Side-chain swaps in a nanobody against a Desulfocurvibacter africanus response regulator

A glutamate stands out at this site, a charged side chain on a helical face otherwise rich in isoleucine, valine and alanine. It belongs to the target, a response regulator from Desulfocurvibacter africanus with CheY-like receiver and winged-helix DNA-binding domains, of which the sequence below may cover just one.

Target: MSDKPVCFVIEDEPIYVAIITEVLEKMNYQTVAAHSEKEAMSLLPRIDPALIVVDMHLHGRPRGLEIIRIIRGRSKRLGSVPIIGVSAADLCDLRPAGGNAEMNAFVSKLHLVQGLAEAVQKVA

Starting nanobody (VHH): QVQLQESGGGLVQAGGSLRLSCAVSGILVSDSSLYWYRQAPGKQRELVAIILLKGKIEYADSAKGRFTISRDNTKNTVYLQMDNLKPEDTAVYYCNATFDFIEYWGQGTQVTVSS

Here is the predicted structure of the unmutated complex.
Amino acid sequence: MSDKPVCFVIEDEPIYVAIITEVLEKMNYQTVAAHSEKEAMSLLPRIDPALIVVDMHLHGRPRGLEIIRIIRGRSKRLGSVPIIGVSAADLCDLRPAGGNAEMNAFVSKLHLVQGLAEAVQKVA
Amino acid sequence: QVQLQESGGGLVQAGGSLRLSCAVSGILVSDSSLYWYRQAPGKQRELVAIILLKGKIEYADSAKGRFTISRDNTKNTVYLQMDNLKPEDTAVYYCNATFDFIEYWGQGTQVTVSS
């Protein structure tokens, strides 16, 4: 129960939180979900995540890369935690010059179940 | 082999209703996570409604209160009841069933809502 590694999920839409939670729990994670950037920053000091899943858009805004950079800057441990970014089918608009250096994997919401499962196996 | 076939689309006036069906073969809807997506012209495909393995149902904000996802395990079929349709609901609607982390897609059915 409390022995499972924690995945921290940052996603504002309940429909996607539900899907992500089901996939991660089937892969033997427990989940803690934040539904906004503000909630994520409040919760982060109280958890020790082994994996983070971040929606690249929160409340319709492309906040994901900045949230990832903030998380990576919080400590040495968080600087190396696997982070998976999720978003609608095309993320060209969200990627910085030089690719996805801040995140360890990227998953399209069109193939969220299979893509997330594959990404977790790759990075964790 | 797994096959998903949508039906029930068509042309309907704003304020009307349609019921989409997705006949599934090769896997059981009772053992699957079930999804309806849609794709409007010029837009990305978006999630509309889900039934997860443990029976949890969720809707996108655009569908809440107007659409109802359901399934009939004896007919191995997934449904989307769409009420109070708006021109913005015009799209190709796709069903998806996911079994053992593998996603299976239908070919889609066109829904056109005229004002």

All structures and binding outcomes here come from computation, and none from measurement. Numbering runs sequentially along each chain and follows no antibody scheme. Each candidate is one swap in the binder, compared with the running best, which is initially the starting design.

1. T98H replaces a CDR3 threonine that rests against target V113. Predicted engagement of the target persists essentially unchanged. H98 still meets V113, while binder E103 loses its hydrogen bonds to the backbone of target V113 and Q114. The larger ring appears tolerated without adding anything, and the swap is dropped.

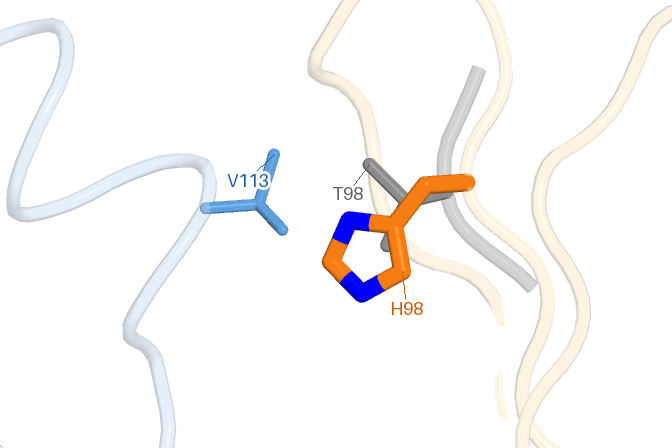
T98H beside target V113, with the old side chain in gray, the new one in orange and target residues in blue. Dashes in these pictures mark polar contacts in a single prediction; the text goes by what most predictions agree on, which may be fewer bonds.

2. L53F alters a CDR2 leucine that lies against target E22, the glutamate noted above, and hydrogen-bonds to it through the backbone. The sequence containing L53F is predicted to bind about as tightly as before. F53 keeps the hydrogen bond but not the packing, and binder R45 leaves target L110. Nonpolar contact with the glutamate seems to count for little here. L53 stays.

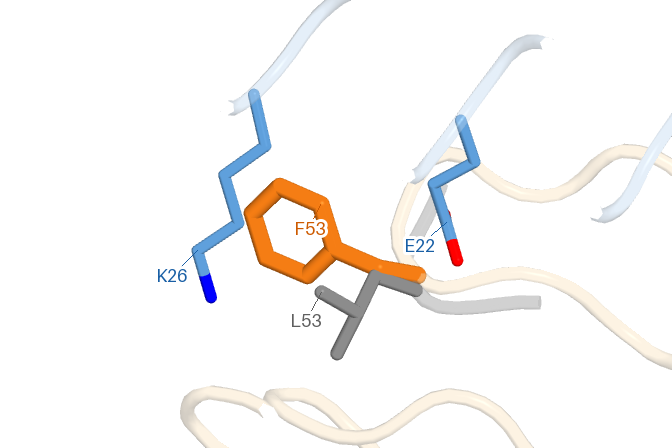
L53F with target E22 and K26.

3. L52S changes the neighboring leucine, which covers target A18, I19 and E22. Set against the running best, the variant is a weaker binder in the model. S52 only grazes E22, and several other contacts lapse, including that of binder K56 with target A18. A new salt bridge from binder K54 to target E25 does not compensate, probably because serine leaves the nonpolar patch uncovered. The swap is discarded.

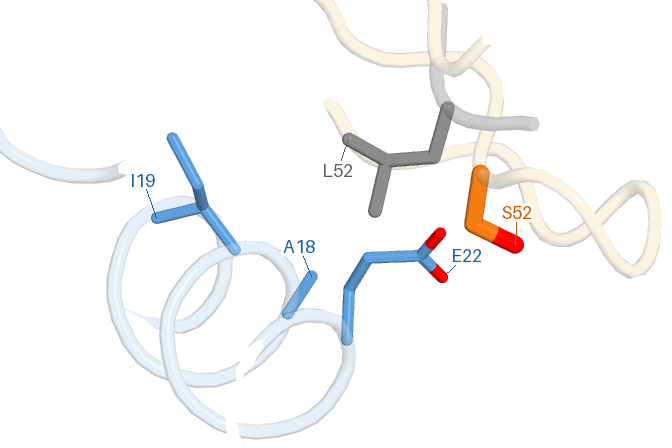
L52S with target A18, I19 and E22.

4. L52F puts an aromatic ring in place of the same leucine, over target A18, I19 and E22. Swapped into the running best, it impairs predicted binding. F52 reaches the same residues, but binder S33 and the backbone of binder L53 both lose their hydrogen bonds to E22. The extra bulk may push these partners apart. L52 is retained.

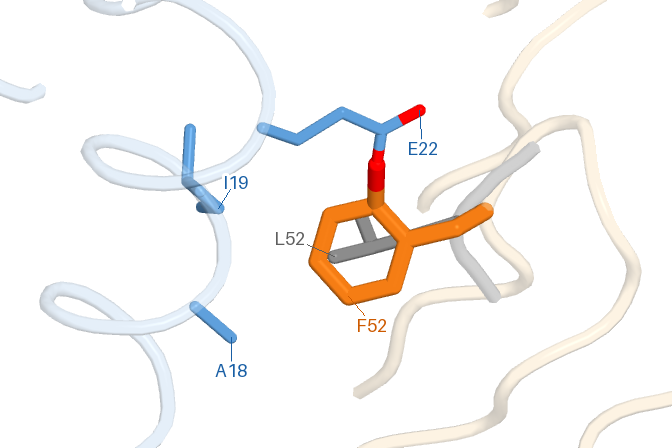
L52F with target A18, I19 and E22.

5. I50Y replaces a CDR2 isoleucine seated against target I15 and I19. Computed engagement wanes sharply. The model cannot place this binder reliably, so no new contacts can be described. A long ring with a polar tip plausibly fits poorly among the isoleucines, and I50 remains.

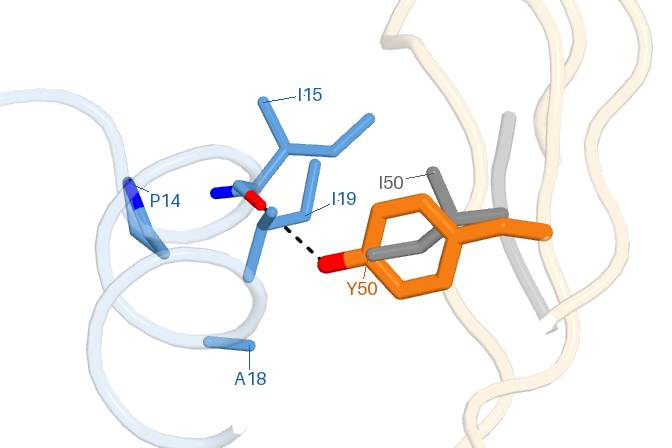
I50Y with target P14, I15, A18 and I19.

6. E103Q neutralizes a CDR3 glutamate that contacts target H111 and hydrogen-bonds both to it and to the backbone of target L112, V113 and Q114. The sequence containing E103Q is predicted to bind more tightly. Q103 lies against H111 and V113 without those hydrogen bonds, so the contacts alone do not explain the gain. A neutral amide may be less costly to shield from water than a carboxylate. This candidate becomes the running best.

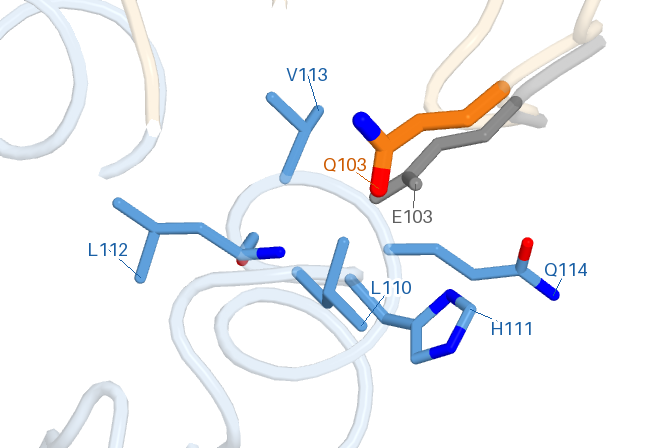
E103Q with target L110, H111, L112, V113 and Q114.

7. F101A removes a CDR3 ring that nestles among target V23, K26, M27 and A117. Set against the running best, the variant is expected to be a far weaker binder. A101 makes no lasting contact, binder T98 and Q103 lose their packing with target V113, and binder R45 loses target L110. The ring probably both fills a largely nonpolar hollow and steadies the loop. F101 is kept.

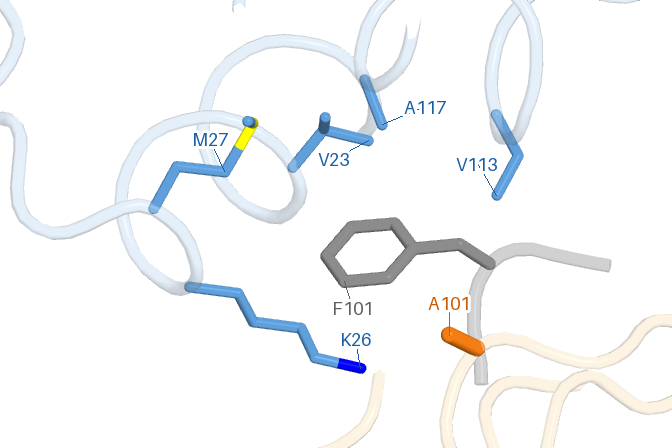
F101A with target V23, K26, M27, V113 and A117.

8. Y59A truncates a CDR2 tyrosine that only brushes target I15. The change does not appreciably alter predicted binding. A59 brushes I15 just as lightly, suggesting that the ring contributes little to the interface. The running best stands.

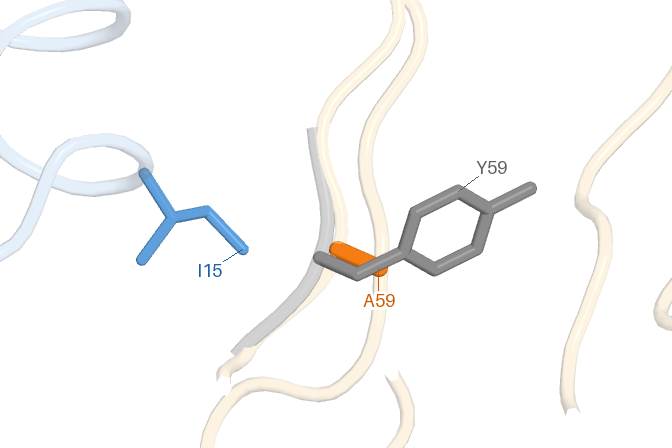
Y59A with target I15.

9. L52G deletes the side chain spanning target A18, I19 and E22. Modelled engagement declines. Like serine, G52 retains only a glancing contact with E22, and binder K56 and R45 again lose target A18 and L110, respectively. Together, the substitutions at position 52 suggest a need for a nonpolar side chain of intermediate size. Leucine stays.

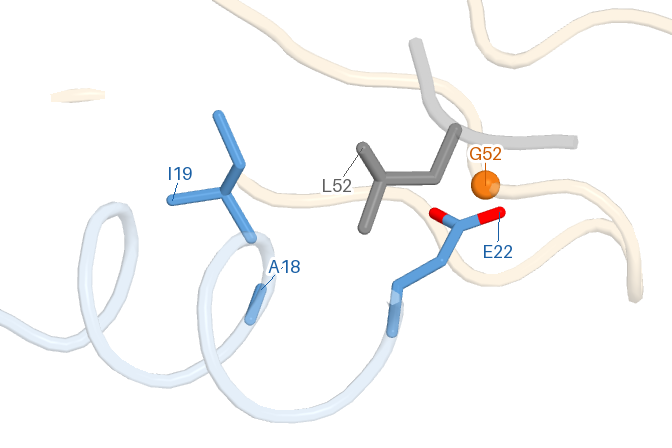
L52G with target A18, I19 and E22.

10. I50Y again replaces the isoleucine against target I15 and I19, now with Q103 present. This sequence is predicted to bind much more loosely. Once more no dependable arrangement of the complex emerges, consistent with a local misfit that the CDR3 change cannot offset. The swap is set aside.

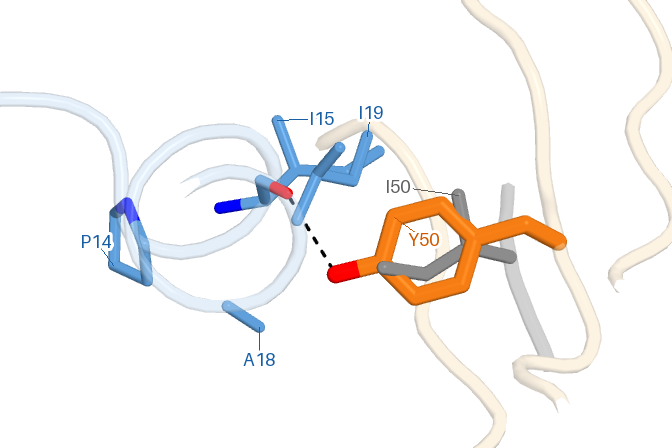
I50Y in the Q103 background, with target P14, I15, A18 and I19.

11. I50P substitutes proline for that same partner of target I15 and I19. Relative to the running best, the variant is a weaker binder by prediction. P50 keeps I15 but no longer reaches I19, and proline may also strain the binder's strand. Isoleucine, which seems to span the patch without crowding it, is retained.

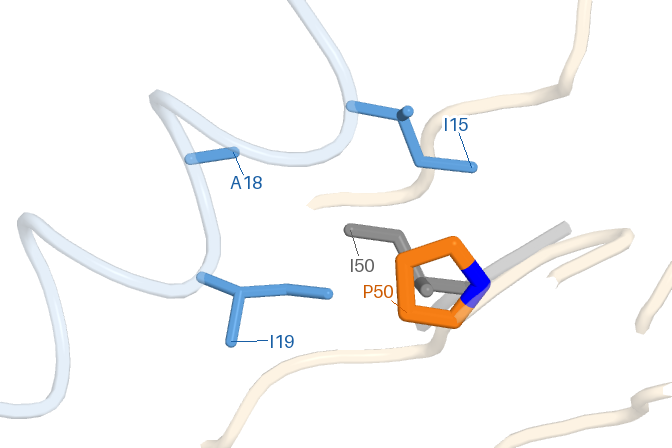
I50P with target I15, A18 and I19.

12. L53E introduces a charge where leucine touches target E22 and hydrogen-bonds to it through the backbone. Swapped into the running best, it boosts predicted binding. E53 preserves the hydrogen bond and forms a salt bridge with target K26. That pairing, unavailable to leucine or phenylalanine, apparently outweighs both the nearby like charge of E22 and the lost contact between binder L52 and target I19. L53E is carried forward with E103Q.

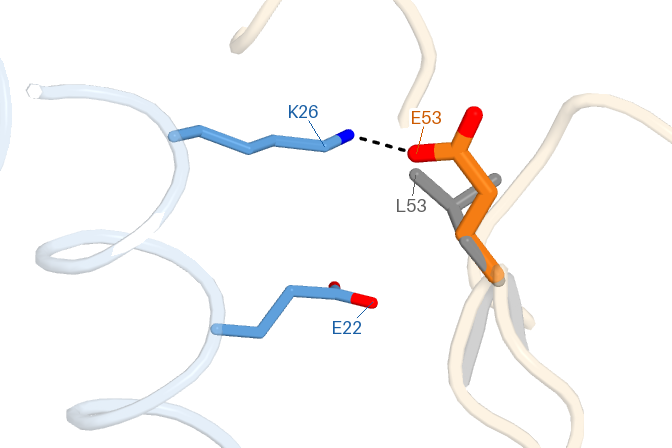
L53E with target E22 and K26.

13. L28I exchanges isomers at a CDR1 position with no sustained target contact. Predicted engagement holds at about the same level. I28 likewise stays clear of the target, which probably explains the indifference. The swap is not adopted.

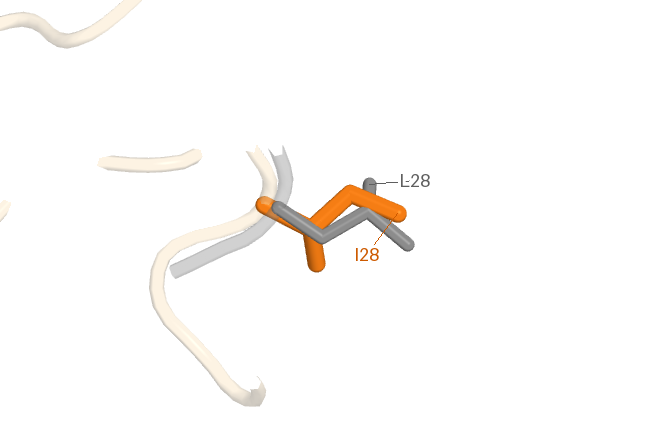
L28I, with no target residue near enough to be drawn.

14. E58I replaces a CDR2 glutamate lying along target P14 and I15. The sequence containing E58I binds more loosely in the model. I58 touches I15 and A18 but gives up P14, and binder K56 loses A18, although binder Q103 gains a hydrogen bond to the backbone of target V113. The branched side chain may disturb the fit at this edge of the interface. E58 remains.

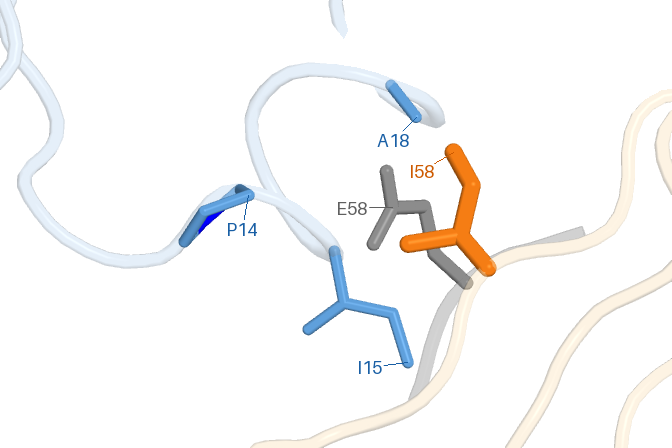
E58I with target P14, I15 and A18.

15. T98S removes a methyl group from the threonine against target V113. Set against the running best, the variant is predicted to be a stronger binder. S98 maintains the contact, and binder Q103 gains a hydrogen bond to the V113 backbone. Serine, smaller than threonine or histidine, may let CDR3 settle closer, though the same bond appears with E58I and cannot by itself ensure a gain. T98S joins the running best.

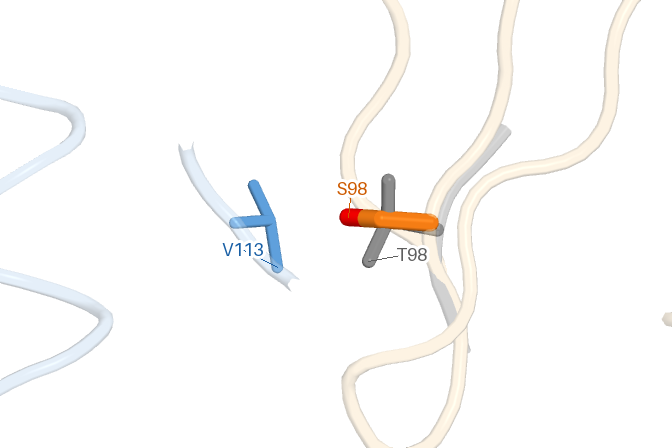
T98S with target V113.

16. D100N neutralizes a CDR3 aspartate that has no persistent partner on the target. The change leaves predicted binding much as it was. N100 also finds no partner, so charge seems to matter little here. D100 stays.

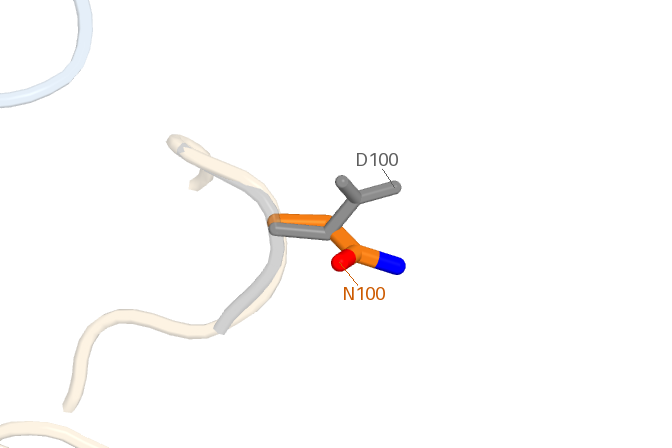
D100N, with no target residue near enough to be drawn.

The best design overall carries L53E/T98S/E103Q. It is predicted to bind far better than the starting nanobody, and its interface is modelled with confidence.

Final nanobody: QVQLQESGGGLVQAGGSLRLSCAVSGILVSDSSLYWYRQAPGKQRELVAIILEKGKIEYADSAKGRFTISRDNTKNTVYLQMDNLKPEDTAVYYCNASFDFIQYWGQGTQVTVSS

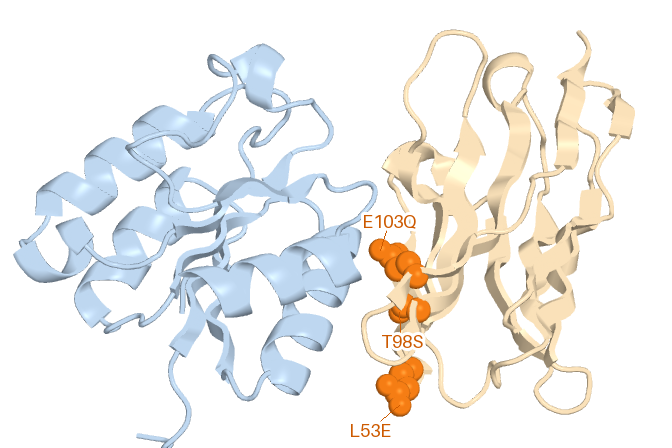
The whole final complex, with the target in pale blue, the binder in pale orange and the side chains changed by L53E/T98S/E103Q as orange spheres.

The predictions favor a binder that covers the target's nonpolar patches with well-sized side chains. Binder F101 supplies a large ring for target V23, K26, M27 and A117, while medium aliphatic residues suit position 50, against target I15 and I19, and position 52, against target A18 and E22. Binder Y35 and L47 extend this cover, and binder Y37, R45 and W105 meet target L110, though none of these is varied here.

Around the patches, the predictions favor keeping the hydrogen bonds to target E22 from binder S33 and the backbone at position 53, a glutamate at 53 to pair with target K26, and E58 beside target P14. Near target V113, they favor a small serine at binder position 98 and a neutral glutamine at 103. They disfavor above all tyrosine at 50 and loss of the ring at 101, followed by proline at 50, a very small or aromatic residue at 52, and isoleucine at 58. The swaps tried at binder positions 28, 59 and 100 make little predicted difference.